Editing an antibody against a bacterial cyclase

The target was a cyclase from Gammaproteobacteria, or possibly one domain of it. Its binding site combined a helical face with neighbouring strands and a short loop. The binder was an antibody Fv, numbered sequentially along each chain. All structures and binding effects here were computed and would need confirming by experiment.

Target sequence: MNTMVMIEINNGTFDDWKKGFDDLADQRAQFSRNAKVGKIDDNTAIVVVDVFDPAGMMAMFNSDAAKKMAEEMGVVRTPYKLQEMG

Starting antibody: VH: EVQLVESGGGLVQPGGSLRLSCAASGFTFSDYFMHWVRQAPGKGLEWVASIVPDTGDTYYADSVKGRFTISADTSKNTAYLQMNSLRAEDTAVYYCARIDLWDFGRGFDYWGQGTLVTVSS VL: DIQMTQSPSSLSASVGDRVTITCRASQSFYNLLAWYQQKPGKAPKLLIYSASTLESGVPSRFSGSRSGTDFTLTISSLQPEDFATYYCQQGEWGQSYTFGQGTKVEIK

Co-folded model of the target and the binder:
């Protein structure tokens, strides 16, 4: 796991966001694997994932589909690099 | 030590061409998203172009599309900006800058010192 | 296309003052706003990324925050070396990048 994304859901619920997230599983598999989702509360999620193609992830996040989904639910994404603890 | 060294700037007439180079060292070049950002004298910063060296994916500001071409040679750890059909408004210091592809939240974490391009009759 | 409105365009302040600079983005789908400091004749230097994360080696008097599409850079106690121009920058990863117009901070 090399990437965490904090998900803020400002106009919807975790369940609303999770449906959209699950619908994109095949698309997401082209640049990542082993995605795990944590529910913090109904307006906050964490995704931990192993990204193997960061340029592919960048292209997906810039896609019209990803922007539309974000607008509909007021989603704000914050990515973080994960490092192994020594 | 991380270094980005720009070169190729100079004086050119309107309609002319220049090729800028950005020589990179001290880091794994293919892990970075490479960019050109310019600053006209006394003005603010303007993003120009970007390239993912490993995939060849390129992106351009509208103000330079069709006139400028960004490229990279991963064997030389060098990014290039081919500037054609130059105009007076292209006069600027051109900075090379990088973003870590594997740390998406980072901004332009390292900048070269820039190379001056002057477009004048 | 993200539009960035940075204010003020310039300000004068004394050493020890609290300084606040703002940027408004037309939209914000990603918490990727960065702040840069630029001194005359030098390249910009990254201060803050992801709106509020301090770059390594940057003094703790610098901080950033976000409320919706409004972003703030704060210098809690202005020092003589903070005399510079500050830029915000928002981007859509590899699509486009937009800088604010800049804020020149001058010492009285």
């Amino acid at each position: 796991m090399n990437t965490m994304v904090m998900i803020e859901i400002n106009n919807g619920t975790f369940d609303d966001w999770k449906k959209g997230f699950d619908d994109l599983a095949d698309q997401r598999a082209q640049f990542s694997r082993n995605a795990k989702v944590g529910k913090i509360d109904d307006n906050t999620a964490i995704v931990v994932v192993d990204v193997f193609d960061p340029a592919g992830m960048m292209a997906m996040f810039n896609s019209d589909a990803a922007k539309k989904m974000a607008e509909e639910m007021g989603v704000v994404r914050t990515p973080y690099k994960l490092q192994e603890m020594g | 030590e991380v270094q980005l060294v720009e070169s190729g700037g100079g004086l050119v007439q309107p309609g002319g061409s220049l090729r800028l180079s950005c020589a990179a060292s001290g880091f794994t070049f293919s892990d970075y998203f490479m960019h050109w950002v310019r600053q006209a004298p006394g003005k603010g910063l303007e993003w120009v172009a970007s390239i993912v060296p490993d995939t060849g994916d390129t992106y351009y500001a509208d103000s330079v599309k069709g006139r400028f071409t960004i490229s990279a040679d991963t064997s030389k750890n060098t990014a290039y900006l081919q500037m054609n059909s130059l105009r007076a408004e292209d006069t600027a210091v051109y900075y090379c800058a990088r973003i870590d592809l594997w740390d998406f939240g980072r901004g332009f974490d390292y900048w070269g010192q820039g190379t001056l391009v002057t477009v004048s009759s | 296309d993200i539009q960035m409105t940075q204010s003020p365009s310039s300000l004068s302040a004394s050493v020890g003052d609290r300084v606040t600079i703002t940027c408004r983005a037309s939209q914000s789908f990603y918490n990727l706003l960065a702040w840069y400091q630029q001194k005359p004749g030098k390249a910009p230097k990254l201060l803050i990324y992801s709106a509020s994360t301090l770059e390594s080696g940057v003094p703790s008097r610098f901080s950033g925050s976000r409320s919706g599409t409004d972003f703030t850079l704060t210098i809690s106690s202005l020092q003589p070396e903070d005399f510079a121009t500050y830029y915000c920058q928002q981007g859509e990863w590899g699509q486009s990048y937009t800088f604010g117009q800049g804020t020149k901070v001058e010492i009285k």

Each step was compared with the parent, the best design up to that point. Antibody residues are marked heavy-chain or light-chain, and all others belong to the target.

The first step combined heavy-chain Val52 to Gln and Asp57 to Leu with light-chain Phe29 to Met, and predicted binding deteriorated. Both heavy-chain positions still only grazed Ala55. Light-chain Met29 kept the backbone hydrogen bond to Arg77 and the packing against Ala70, but no longer reached Glu71. The starting antibody remained the parent.

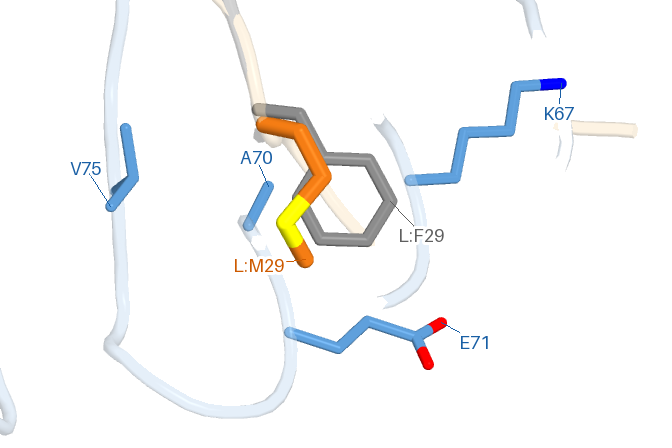
Light-chain Phe29 to Met near target Lys67, Ala70, Glu71 and Val75, with the old side chain gray, the new one orange and the target blue. These views use one predicted model apiece and draw its polar contacts as dashes; only those that persist from model to model count as bonds in the text.

Introducing heavy-chain Asp103 to Met and light-chain Gly94 to Ser sharply lowered predicted affinity. The variant had no reliable binding pose and was dropped. Heavy-chain Asp103 had rested against Lys81, so removing a negative charge beside that lysine may have hurt, though the edits were not tested separately.

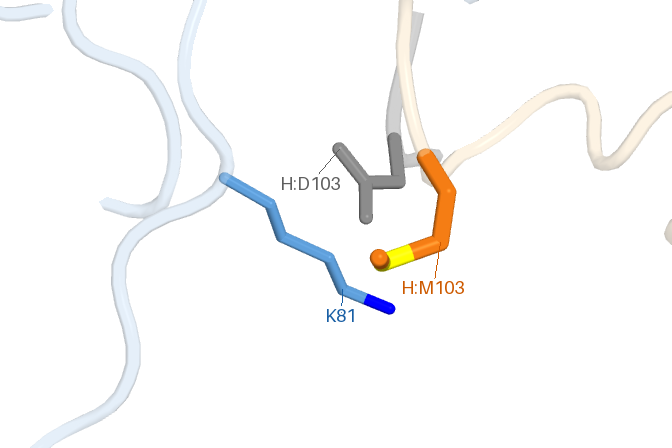
Heavy-chain Asp103 to Met beside target Lys81.

With heavy-chain Asp100 to Asn and Trp102 to Ser, plus light-chain Gly94 to Leu, predicted recognition was far poorer. Again no convincing complex emerged, and the parent stayed. Heavy-chain Asp100 had formed a salt bridge with Lys81, and heavy-chain Trp102 had covered Phe52 and Pro54. Asparagine lacks the charge for the former job, and serine the surface for the latter.

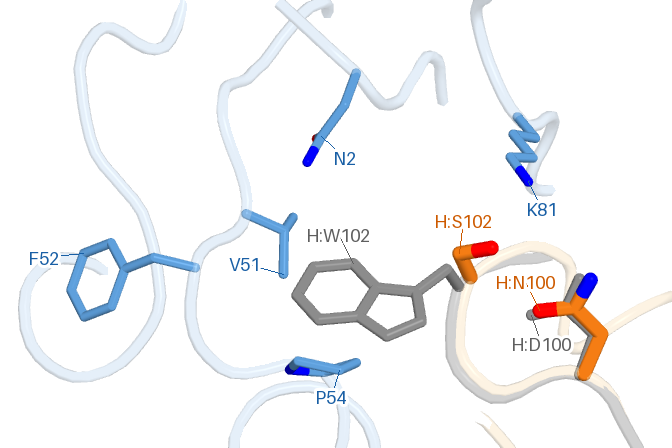
Heavy-chain Trp102 to Ser and Asp100 to Asn near target Phe52, Pro54 and Lys81, with the variant laid onto the parent's pose.

The expected effect of heavy-chain Leu101 to Phe with light-chain Phe29 to Met was strongly detrimental, and both were discarded. Heavy-chain Leu101 had packed against Pro54, but the variant could not be placed with confidence, leaving no new contacts to explain the decline.

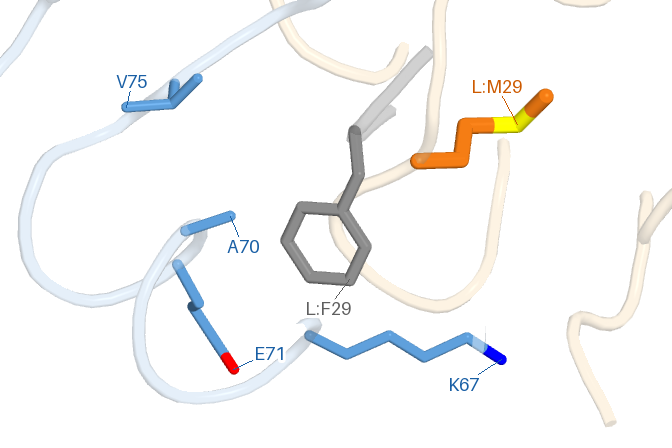
Light-chain Phe29 to Met near target Lys67, Ala70, Glu71 and Val75.

For heavy-chain Leu101 to Tyr with light-chain Phe29 to Ala and Gly94 to Pro, predicted binding held about level. Heavy-chain Tyr101 covered both Pro54 and Ala55, so an aromatic ring could fit there. Light-chain Ala29 traded Ala70 and Glu71 for Phe61 and Asn62, and light-chain Pro94 met Ala55. Losses elsewhere, including the hydrogen bond from light-chain Tyr30 to the Phe61 backbone, may have offset these contacts. The parent was retained.

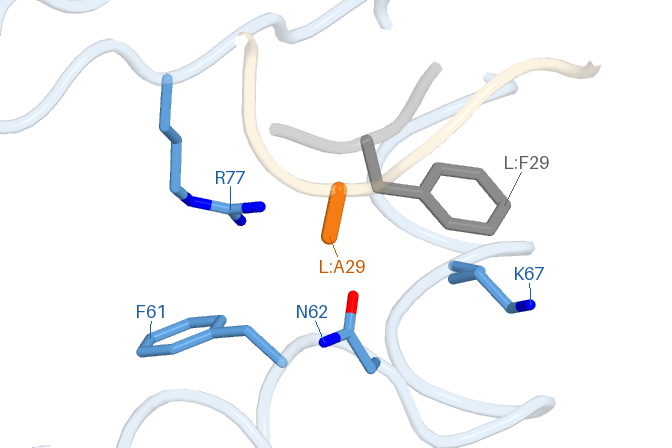
Light-chain Phe29 to Ala near target Phe61, Asn62, Lys67 and Arg77, with the old binder laid onto the new pose.

Bringing in heavy-chain Tyr59 to Asp and light-chain Phe29 to Leu lowered predicted affinity. Neither residue at heavy-chain position 59 made steady contact. Light-chain Leu29 merely brushed Val76, giving up the phenylalanine's packing and backbone bond to Arg77, and the salt bridge to Lys81 also disappeared. Neither edit was kept.

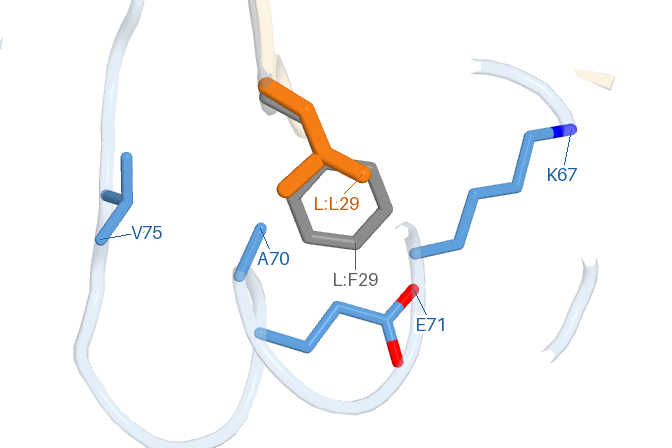
Light-chain Phe29 to Leu near target Lys67, Ala70, Glu71 and Val75.

In the variant with light-chain Tyr30 to Asn and Ser50 to Leu, predicted recognition was better. Light-chain Ser50 had hardly reached Thr78, whereas leucine lay across Thr78, Pro79 and Tyr80. That added nonpolar coverage plausibly outweighed the loss at light-chain position 30, where asparagine gave up the tyrosine's hold on Phe61 and Arg77. This design became the parent.

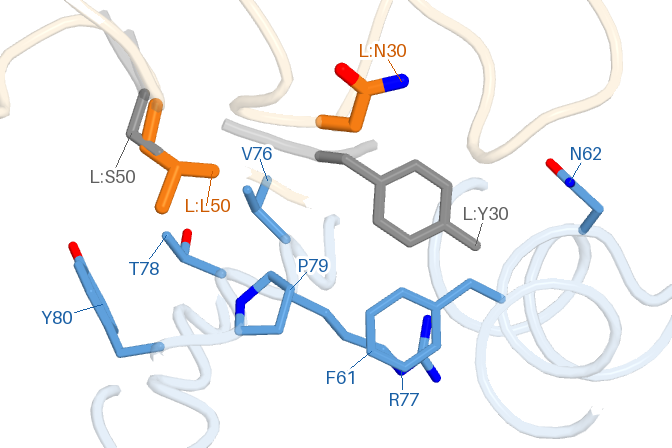
Light-chain Tyr30 to Asn and Ser50 to Leu near target Phe61, Asn62 and the stretch from Val76 to Tyr80.

The computed effect of heavy-chain Asp100 to Asn and Leu101 to Pro, with light-chain Asn31 to Tyr, was severely detrimental. No dependable pose was found, and the variant was set aside. The edits removed the charge facing Lys81, put a backbone-constraining proline where leucine had covered Pro54 and Ala55, and replaced a hydrogen-bond partner of Thr78. Any of these could have mattered.

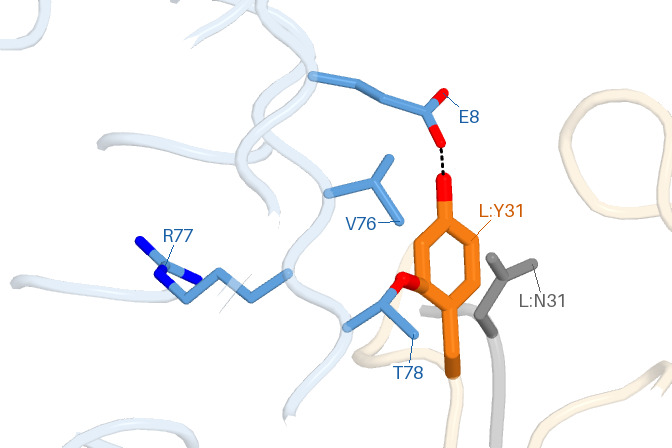
Light-chain Asn31 to Tyr near target Glu8, Val76, Arg77 and Thr78.

After heavy-chain Thr55 to Asp and light-chain Asn31 to Asp, modelled binding deteriorated. Heavy-chain Asp55 sat close to the target's Asp53, where like charges would repel. Light-chain Asp31 lost the packing and hydrogen bond with Thr78, perhaps because aspartate lacks asparagine's amide donor. The parent stood.

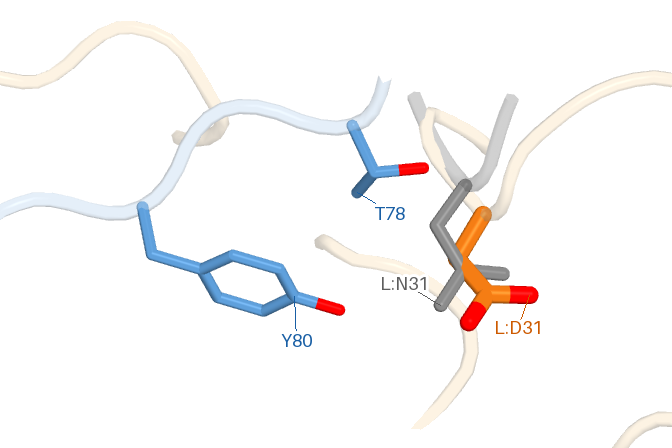
Light-chain Asn31 to Asp near target Thr78 and Tyr80, with the old binder laid onto the new pose.

Introducing light-chain Glu92 to Asp, Gly94 to Phe and Gln95 to Ile kept predicted affinity about the same. A backbone hydrogen bond and packing with Asn62 were lost, and the new side chains scarcely met the target. Fresh hydrogen bonds from light-chain Asn30 and Asn31 to Arg77 and Thr78 may have compensated. The edits were not carried forward.

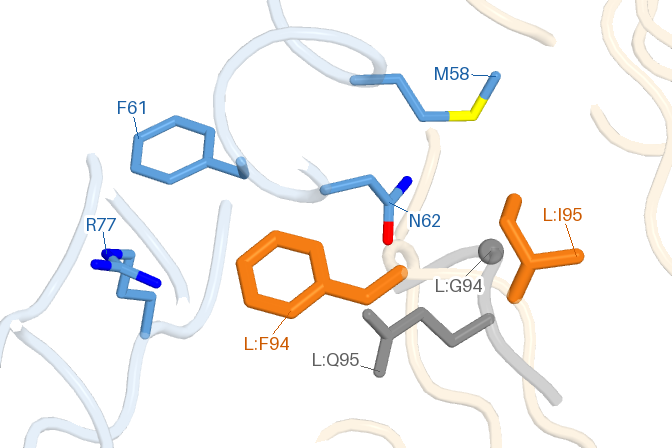
Light-chain Gln95 to Ile and Gly94 to Phe near target Met58, Phe61, Asn62 and Arg77, with the old binder laid onto the new pose.

With light-chain Phe29 to Asp, Trp93 to Met and Gly94 to Phe, predicted recognition was poorer. Light-chain Asp29 gained a salt bridge with Arg77, and light-chain Phe94 packed against Ala55 and Met58. However, light-chain Met93 lost the tryptophan's contact with Pro79 and its backbone bond to Asn62, suggesting that the broad ring was hard to replace. The parent was unchanged.

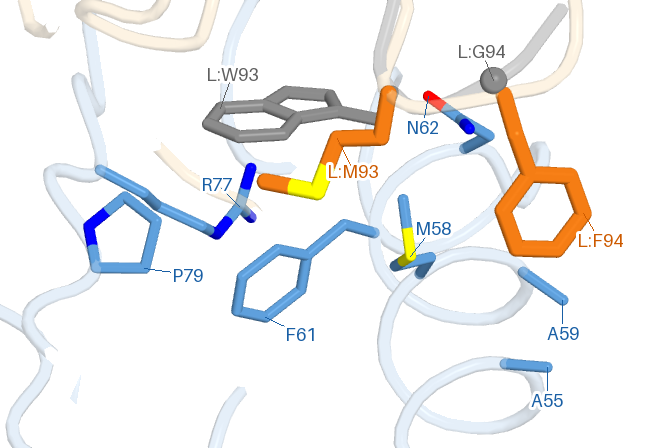
Light-chain Trp93 to Met and Gly94 to Phe near target Ala55, Met58, Phe61, Asn62 and Pro79.

The expected effect of heavy-chain Phe33 to Arg with light-chain Glu92 to Val was detrimental. The arginine still packed against Met58, but a charged group was probably a poorer neighbour for methionine than a phenyl ring. Light-chain Val92 lost the backbone bond to Asn62. Both edits were dropped.

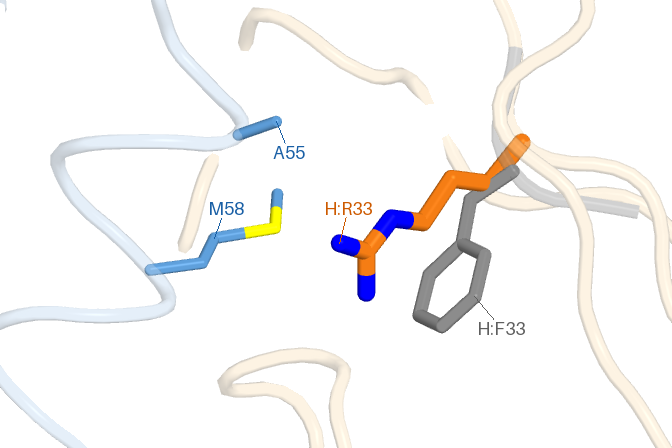
Heavy-chain Phe33 to Arg near target Ala55 and Met58.

For heavy-chain Leu101 to Gln and Phe104 to Tyr with light-chain Glu92 to Trp, predicted binding deteriorated greatly. Heavy-chain Tyr104 hydrogen-bonded to Thr3 and reached Tyr80 and Lys81, but left Met58 and Phe61. Light-chain Trp92 packed on Phe61 and Pro79, while heavy-chain Gln101 lost Ala55. Putting polar groups on a nonpolar patch may have been costly, though the contacts did not explain so large a fall. The parent stayed.

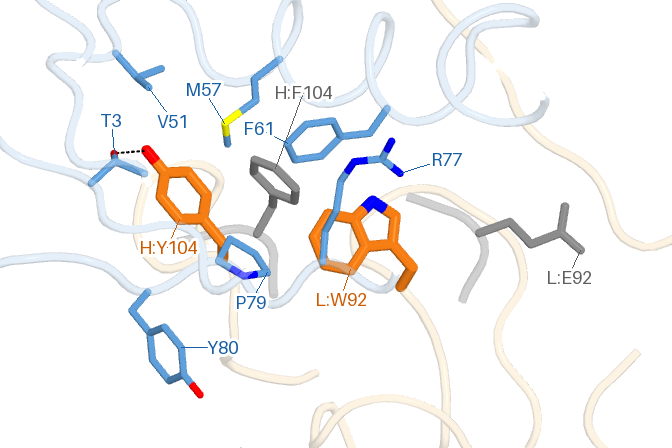
Heavy-chain Phe104 to Tyr and light-chain Glu92 to Trp near target Thr3, Met57, Phe61, Pro79 and Tyr80.

Introducing light-chain Asn30 to Asp and Gln95 to Tyr raised predicted affinity. Where asparagine had only skimmed Val76, aspartate packed against Arg77, formed a salt bridge with it and hydrogen-bonded to its backbone. Light-chain Tyr95 made only slight contact with Asn62, which the glutamine had packed against. The charge pair was thus the likelier source of the gain, which came despite losing the Lys81 salt bridge. This variant became the parent.

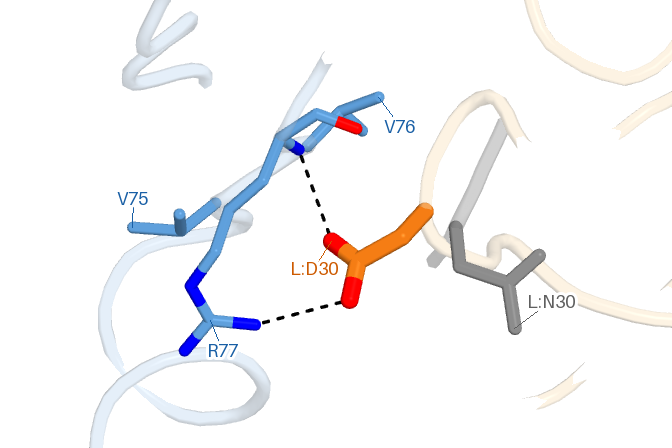
Light-chain Asn30 to Asp near target Val75, Val76 and Arg77.

In the variant with heavy-chain Ile99 to Thr and light-chain Leu50 to Tyr and Gly91 to Asp, predicted recognition was better. Light-chain Tyr50 preserved the packing from Thr78 to Tyr80 and added a hydrogen bond to the Pro79 backbone. The other edited positions made no steady contact but could have acted indirectly: heavy-chain Asp100 regained its bridge to Lys81, and heavy-chain Tyr59 met Met58. All three edits passed into the new parent.

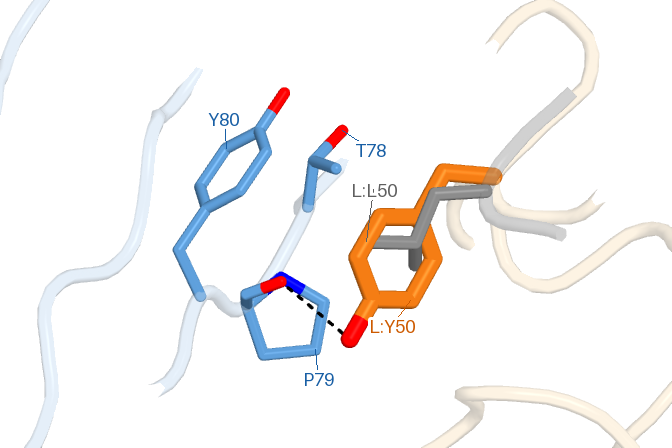
Light-chain Leu50 to Tyr near target Thr78, Pro79 and Tyr80.

The computed effect of heavy-chain Tyr59 to Ser with light-chain Leu32 to Val was strongly detrimental. The tyrosine had packed against Met58 and the leucine against Pro79, and both replacements seemed too short to reach. The salt bridge from light-chain Glu92 to Lys67 also vanished. The edits were discarded.

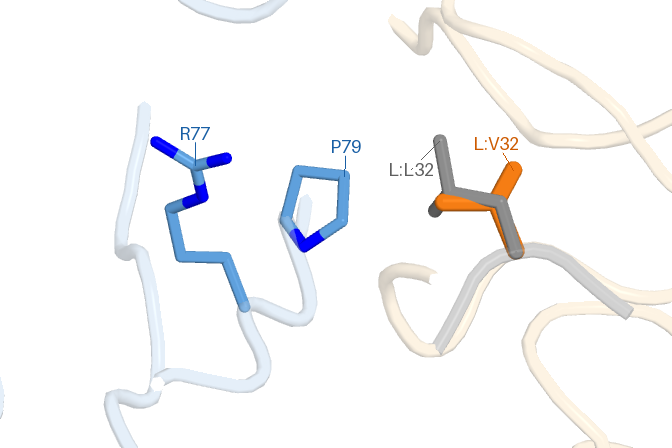
Light-chain Leu32 to Val near target Arg77 and Pro79.

The best design therefore carried heavy-chain Thr99 and light-chain Asp30, Tyr50, Asp91 and Tyr95. It had a confidently modelled interface and was predicted to bind far better than the starting antibody.

Final antibody: VH: EVQLVESGGGLVQPGGSLRLSCAASGFTFSDYFMHWVRQAPGKGLEWVASIVPDTGDTYYADSVKGRFTISADTSKNTAYLQMNSLRAEDTAVYYCARTDLWDFGRGFDYWGQGTLVTVSS VL: DIQMTQSPSSLSASVGDRVTITCRASQSFDNLLAWYQQKPGKAPKLLIYYASTLESGVPSRFSGSRSGTDFTLTISSLQPEDFATYYCQQDEWGYSYTFGQGTKVEIK

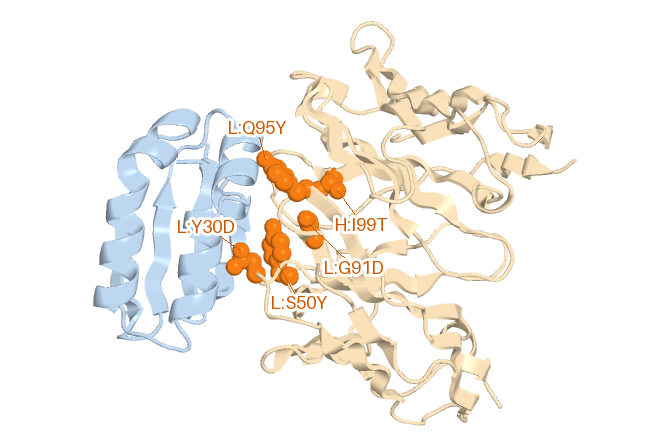
The whole final complex, with the target pale blue, the antibody pale orange and side chains that differ from the start as orange spheres.

The predictions favored large nonpolar side chains over the target's helix and adjoining loop. Heavy-chain Leu101, Trp102 and Phe104 shared Pro54, with the tryptophan also covering Phe52. Heavy-chain Phe33 and Tyr59 met Met58, as did light-chain Tyr95 in the final model. Light-chain Trp93 spanned Met57, Phe61 and Pro79.

Along the strand, they favored packing combined with hydrogen bonds: an amide at light-chain position 31 for Thr78, leucine at light-chain 32 against Pro79, and tyrosine at light-chain 50 across Thr78 to Tyr80. Acidic residues suited the surrounding positive charges, with light-chain Asp30 at Arg77, light-chain Glu92 at Lys67, and heavy-chain Asp100 and Asp103 at Lys81.

They disfavored shrinking the main packing residues, adding polar groups over the nonpolar patch, removing the acids beside Lys81 and placing an acid near Asp53. Because edits always came in groups, each of these preferences remained an inference.